# Designing a nanobody against chorismate mutase

A helical isoleucine, flanked by glutamates and lysines, marks the site studied here on chorismate mutase from Thermotogae. The binder was a nanobody (VHH), and residues are numbered sequentially along each chain rather than by an antibody convention. All structures and effects on binding were computed, and none has been tested by experiment.

Target sequence: MIAIRGATSVDKNEKEEIMKKSIELFEQIQKQNYINSITSIIVSVTKDITAYNPATAIRYEENLINTPLMCVQEAEMDNSPKGIIRVLIHCDSATQKHVYLHRAKELRPDLEDFNV

Starting nanobody: QVQLVESGGGSVQAGGSLRLSCAASGSTSRLGAMGWFRQAPGKEREGVAALIVKSGDTYYADSVKGRFTVSLDNAKNTVYLQMNSLKPEDTALYYCAARNFSKFFLLDPTLYRYWGQGTQVTVSA

Computed backbone of the complex, before any changes:
Amino acid sequence: MIAIRGATSVDKNEKEEIMKKSIELFEQIQKQNYINSITSIIVSVTKDITAYNPATAIRYEENLINTPLMCVQEAEMDNSPKGIIRVLIHCDSATQKHVYLHRAKELRPDLEDFNV
Amino acid sequence: QVQLVESGGGSVQAGGSLRLSCAASGSTSRLGAMGWFRQAPGKEREGVAALIVKSGDTYYADSVKGRFTVSLDNAKNTVYLQMNSLKPEDTALYYCAARNFSKFFLLDPTLYRYWGQGTQVTVSA
């Protein structure tokens, strides 16, 4: 079992924006990985994301009906970025490519390959 | 993995009809939505018509409502686009697309995982 991380950003605290960005993030993680099965998903949101639960959008993926899925509020620290949705996926996968989209790319500039 | 193969494109005069087909193969049991998208030269790819696999609910761009019909043959894993009353503005490269998510934003191309190679439709005046 391995874990795959991902993150994205929303520009507005609005249901439609949150739903779209959550679906986009999950689809991109699956595009970039060969995931055989998902054991559990933890979703976190920054405190300014209140209009819609990203976990609800992700659950509509038909193969996740019985998969444990939890949404939590990310710890607030000084200078924490706003409008961030993160996911942590525990899974059986042939690959482990972490996916950072939109403003969330600035959270992990260190993910560029050094030796590949 | 899902492979999509389009067919049925071609040239037709304005007012004519074409029927596009898209055969899906591979791990198709998890598909939640399928649809048709198009891209004219110099324009962005846009949603044309899509459906939710389980319910059969259909969605259409305003520009094609009443002229185009999307349908699915579940037994053959094939989605069709019947295009009637074609106009020169319908000229584009037409793509079949599919995704696992069934609901929401069915005409947004950025939310589709699997894509065909495209089939050209040309409508002459």

The starting design lay across the target's I23 and the nearby Y60 and E61, mainly through its third complementarity-determining loop, CDR3. Every substitution below is in the binder, in CDR3 unless noted. Each variant was made from and compared with the best design so far, called the reference.

## 1. D108G

D108 formed a salt bridge with the target's K20. Compared with the reference, glycine here was predicted to reduce affinity greatly. The variant could not be placed reliably on the target. Glycine removes the negative charge and loosens the backbone, and either effect may have contributed.

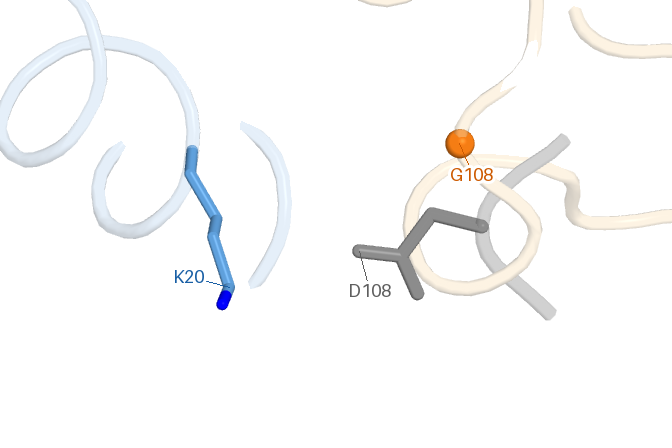
D108G beside target K20, with the old side chain gray, the new one orange and target residues blue. Here and below, any dashes link polar atoms that lie close in one sampled model; the text counts only contacts that most of the models share.

## 2. F101K

F101 rested against the target's I23, F26, E27, I58, Y60 and E61, and its backbone hydrogen-bonded to E61. For predicted binding, lysine was highly detrimental. No dependable pose emerged. Despite the nearby glutamates, much of this pocket is nonpolar and probably accommodated a charge poorly.

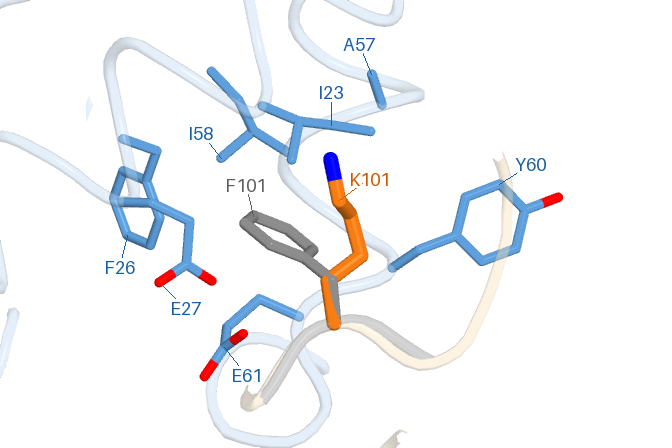
F101K, overlaid on the reference pose, among target I23, F26, E27, I58, Y60 and E61.

## 3. R30S, K54Y and F101N

R30 in CDR1 touched the target's N63, K54 in CDR2 touched its E62, and F101 occupied the pocket beside its I23. With all three replaced, the predicted advantage went to the reference. The binding mode was uncertain. A polar asparagine in that pocket is a plausible cause, but the substitutions could not be judged separately.

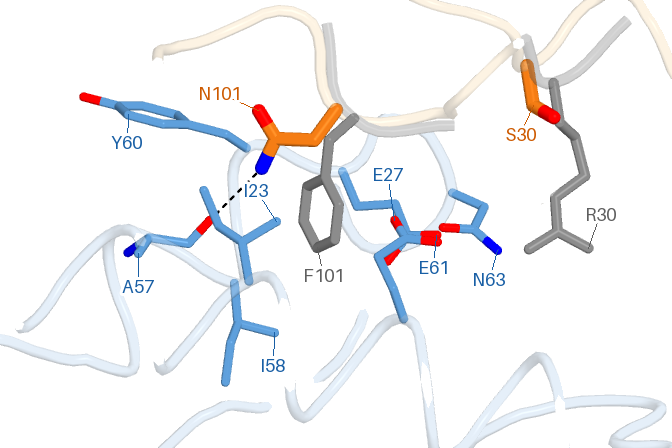
F101N and R30S with target I23, E27, Y60, E61 and N63.

## 4. L111Y

L111 lay against the target's K20, I23 and E24. Tyrosine in its place was expected to weaken binding. The model did not settle on a trustworthy arrangement, though the rigid ring may have been too bulky for a position so close to the helix.

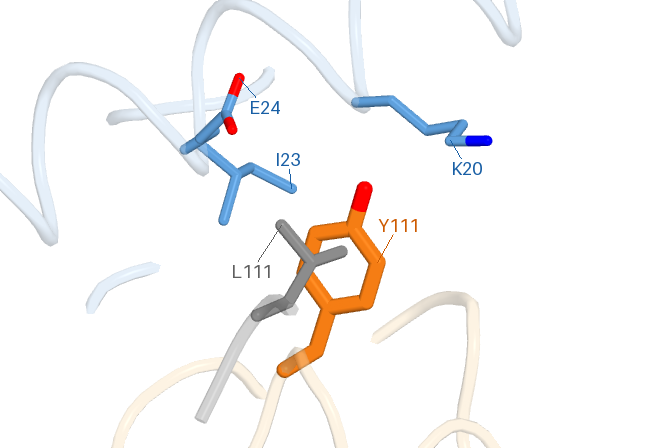
L111Y beside target K20, I23 and E24.

## 5. N100I

N100 touched and hydrogen-bonded to the target's E61. Isoleucine proved beneficial for modelled binding, and this variant became the reference.

I100 contacted the target's Q30 and made a backbone hydrogen bond to E27. Its neighbors also changed partners: R99 met E27, S102 hydrogen-bonded to E61, F101 lost its backbone bond to E61, and R113 gave up its E27 salt bridge and Q30 contact. The gain may therefore have come from reseating the loop as much as from the new side chain.

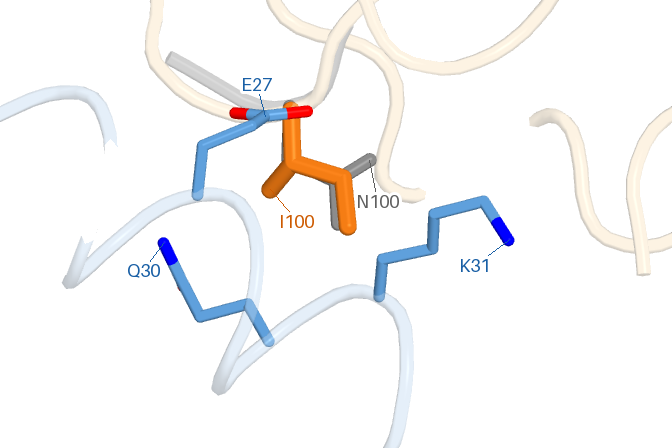
N100I near target E27, Q30 and K31, with the old binder overlaid on the new pose.

## 6. F101Y

F101 now touched the target's I23 and E61, with a backbone hydrogen bond to E27. In the prediction, tyrosine fell behind the reference.

Y101 kept those interactions, reached the target's A57 and Y60, and hydrogen-bonded to the A57 backbone, while the binder's F104 lost contact with I23. Accommodating the hydroxyl may have disturbed nonpolar packing by more than the new bond repaid.

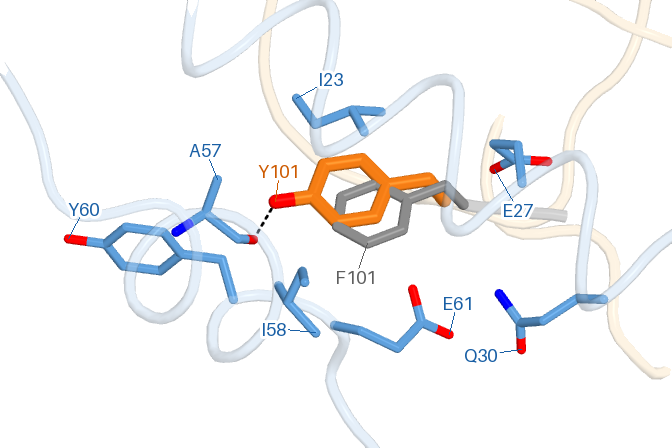
F101Y among target I23, E27, A57, Y60 and E61.

## 7. D108Q

D108 still paired with the target's K20. Glutamine was predicted to lower affinity sharply, and it yielded no reliable pose. Glutamine can hydrogen-bond but carries no charge. Together with the glycine result, this suggested that the salt bridge itself mattered.

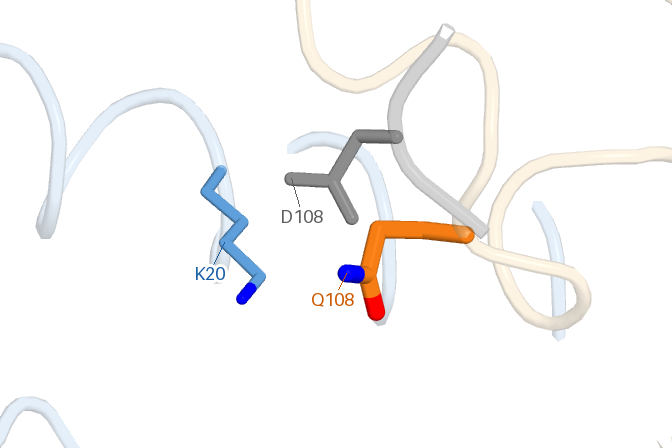
D108Q beside target K20.

## 8. Y114M

Y114 leaned on the target's K31. Methionine was detrimental to computed binding. M114 only grazed the target's E27 and K31, and the binder's R113 lost its packing against E27. A flat ring probably supported the lysine's hydrocarbon chain better than a slender, flexible side chain could.

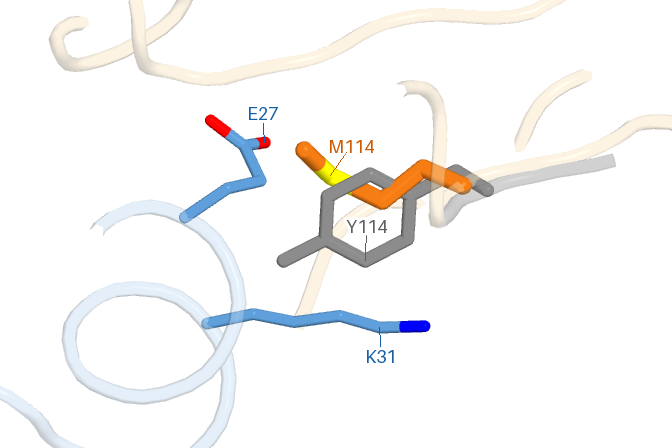
Y114M near target E27 and K31.

## 9. R113L

In the reference, R113 contacted the target's E24, E27, Q28 and K31, forming a salt bridge with E24. The predicted advantage went to the leucine variant, which became the reference.

L113 packed against E27 and K31 and made a backbone hydrogen bond to K31. The binder's R99 now formed a salt bridge with E27, which F101 also touched. A shorter, uncharged residue may have let the backbone approach K31, outweighing the lost E24 pairing.

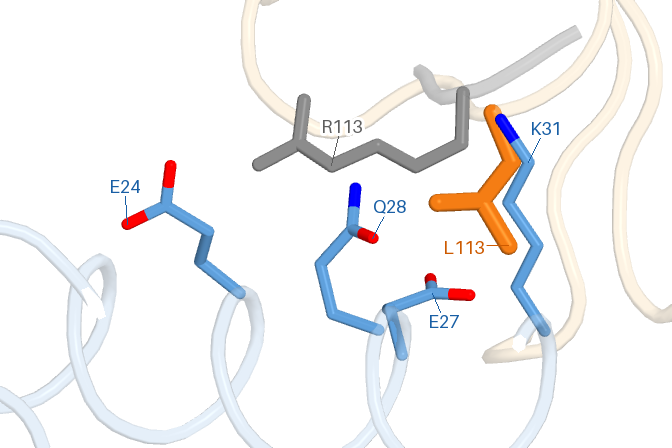
R113L beside target E24, E27, Q28 and K31.

## 10. F101Y, F105Y and L113H

F101 sat in the pocket by the target's I23 and F26, F105 covered its E16, M19, K20 and I23, and L113 met its E27 and K31. Together, the substitutions were expected to reduce affinity severely. No credible pose was found. Each added polarity at a packing position, but only F101Y had been shown to be unfavorable alone.

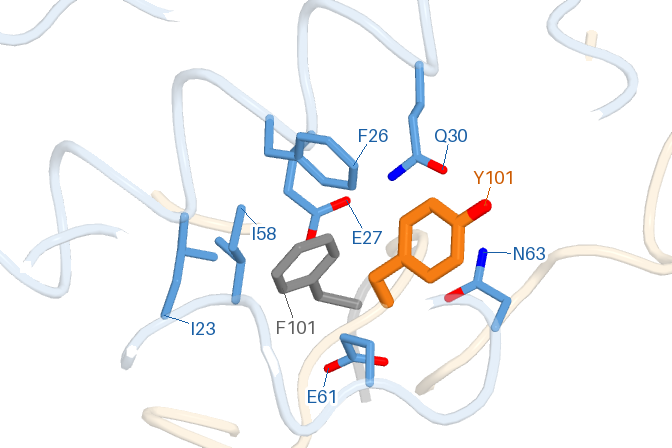
F101Y, overlaid on the reference pose, among target I23, F26, E27, I58 and E61.

## 11. K103I

K103 touched the target's Y60 and made a backbone hydrogen bond to E61. For predicted binding, isoleucine was roughly neutral, and the reference was retained. I103 kept the Y60 contact without the hydrogen bond. Apparently either hydrocarbon chain could serve against the ring, and the charge was dispensable.

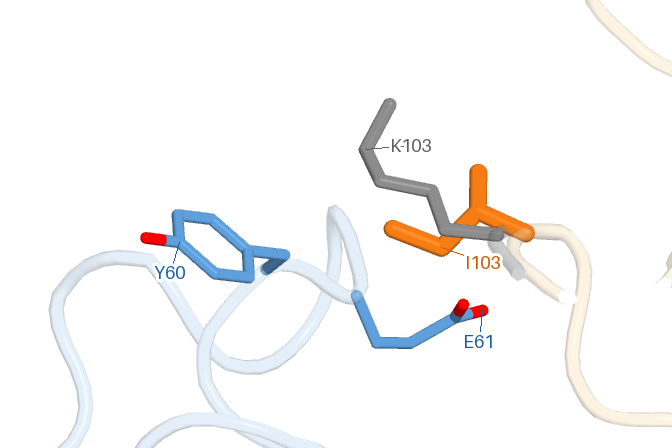
K103I beside target Y60 and E61.

## 12. R30E, F101Y and L111M

R30 in CDR1 only brushed the target's N33, Y34 and I35. F101 filled its pocket, and L111 lay on the target's K20, I23 and E24. The computed comparison strongly favored the reference.

The binder's E30 made no lasting contact. Y101 hydrogen-bonded to the backbone of the target's A57 and E61 but no longer touched F26 or I58. M111 lost the target's E24, and L113 lost its backbone bond to K31. These scattered losses may have added up, though no single substitution could be held responsible.

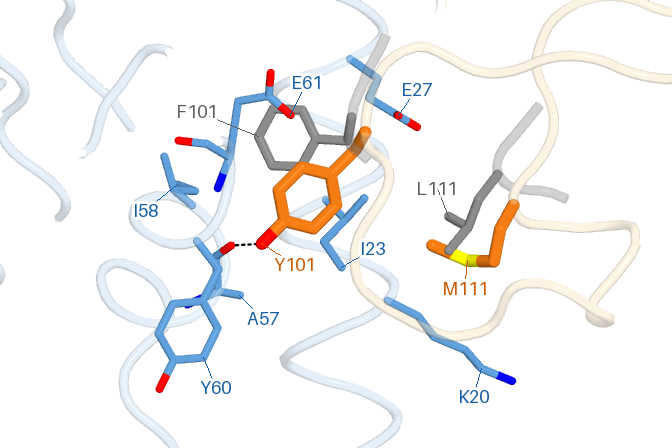
F101Y and L111M with target K20, I23, E27, A57 and E61.

## 13. F104Y, F105W and Y114Q

F104 contacted the target's M19, I23 and Y60, F105 spanned its E16, M19, K20 and I23, and Y114 rested on its K31. The combination was predicted to cut affinity substantially.

W105 kept the same partners, but Y104 lost Y60 and Q114 scarcely reached K31. Although L113 gained the target's Q28, R99 lost its E27 salt bridge, F101 its E27 packing and L111 its K20 contact. Larger rings may have displaced the loop, but losing Y114 could also have contributed.

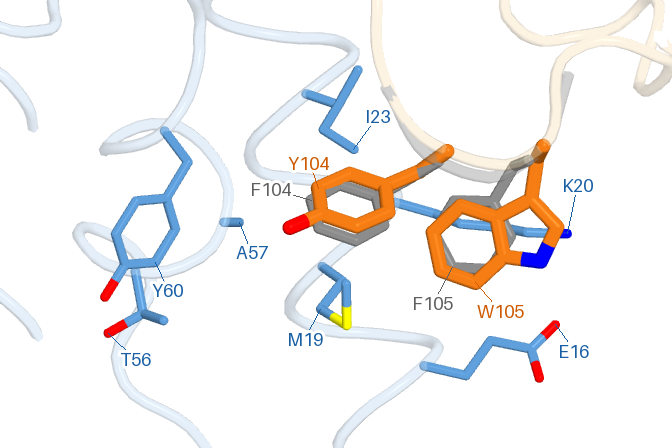
F105W and F104Y with target E16, M19, K20, I23 and Y60.

## 14. K103L, F105K and L113R

K103 met the target's Y60 and E61, F105 covered the patch around its M19, and L113 adjoined its E27 and K31. This set was very detrimental to modelled binding and left the pose unresolved. L113R reversed an earlier gain, and F105K put a charge on a partly nonpolar patch, so both were plausible contributors.

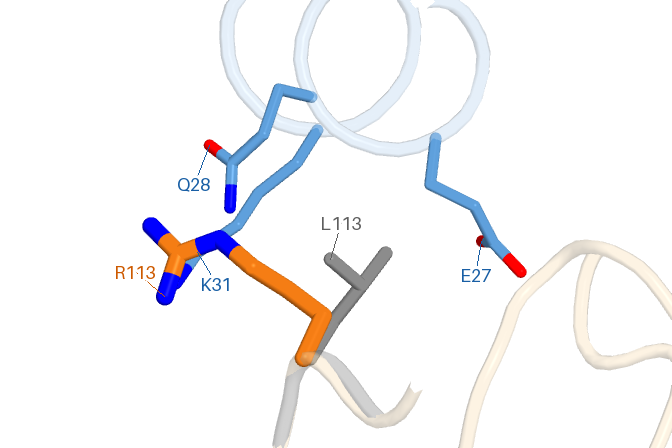
L113R, overlaid on the reference pose, beside target E27, Q28 and K31.

## 15. I100S

I100 packed against the target's Q30. Against serine, the reference held a large predicted advantage. S100 hydrogen-bonded to the target's E27 and Q30, but the binder's R99 lost its salt bridge with E27. Since asparagine had also trailed isoleucine, this position appeared to reward nonpolar bulk over side-chain hydrogen bonding.

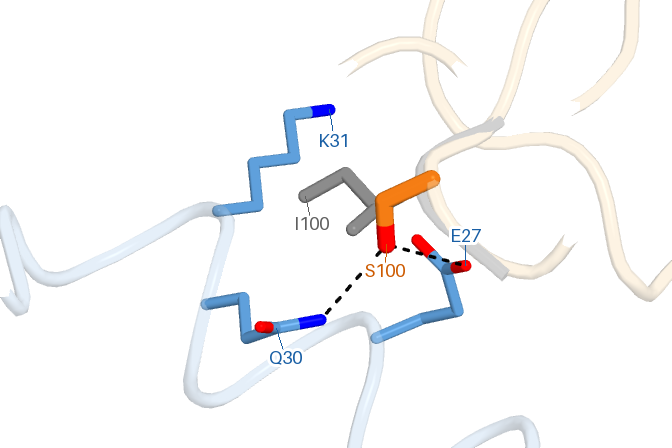
I100S near target E27, Q30 and K31.

## 16. A33S, F101V and L113A

A33 in CDR1 had no stable target contact. F101 touched the target's I23, F26, E27, I58 and E61, while L113 met its E27 and K31. The three substitutions were predicted to enhance affinity greatly and were all kept.

S33 stayed out of contact. V101 lost F26 and I58 but retained the other partners and the backbone bond to E27, and A113 preserved the interactions of leucine. I100 gained packing on the target's E27 and F104 on its A57, although R99 lost its salt bridge. Smaller side chains may have let the loop settle closer, but their individual contributions were not isolated.

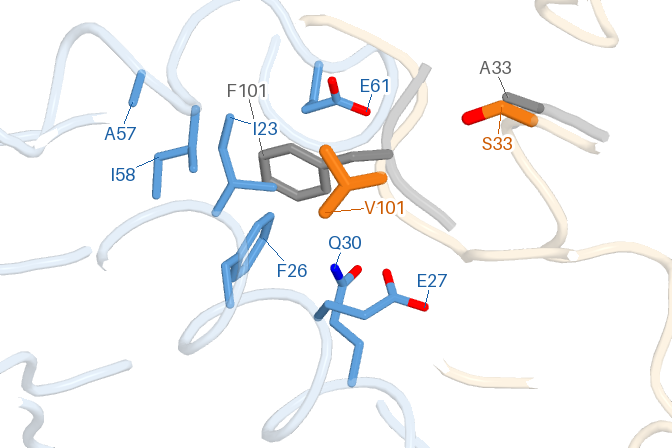
F101V and A33S with target I23, F26, E27, I58 and E61.

## What the target favors

The last variant was the best overall, with a confidently modelled interface and far better predicted binding than the start. It carried A33S, N100I, F101V and R113A.

Final nanobody: QVQLVESGGGSVQAGGSLRLSCAASGSTSRLGSMGWFRQAPGKEREGVAALIVKSGDTYYADSVKGRFTVSLDNAKNTVYLQMNSLKPEDTALYYCAARIVSKFFLLDPTLYAYWGQGTQVTVSA

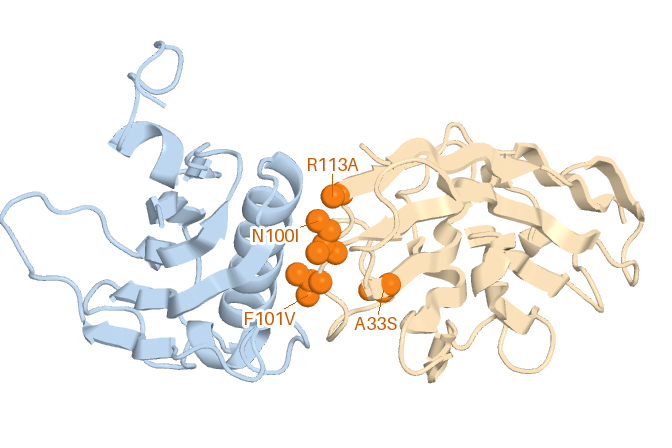
The final complex, with the target pale blue, the binder pale orange and side chains differing from the start as orange spheres.

The predictions favored nonpolar CDR3 side chains over the target's I23 and its neighbors: isoleucine at 100, phenylalanines at 104 and 105, and leucine at 111. Valine at 101 and alanine at 113 belonged to the best design, though they were tested only together with A33S, and the phenylalanines were replaced only in combinations.

Around this core, the models favored aspartate at 108 opposite the target's K20 and tyrosine at 114 against its K31. Backbone hydrogen bonds ran from binder positions 100 and 101 to the target's E27, from 102 and 103 to E61, and from 113 to K31. Position 103 accepted lysine or isoleucine.

The predictions argued against removing the charge at 108, placing polar or charged groups at 100 or 101, tyrosine at 111, methionine at 114 and arginine at 113. Apart from the pairing with the target's K20, this highly charged site generally favored close nonpolar packing and backbone bonds over additional polar side chains.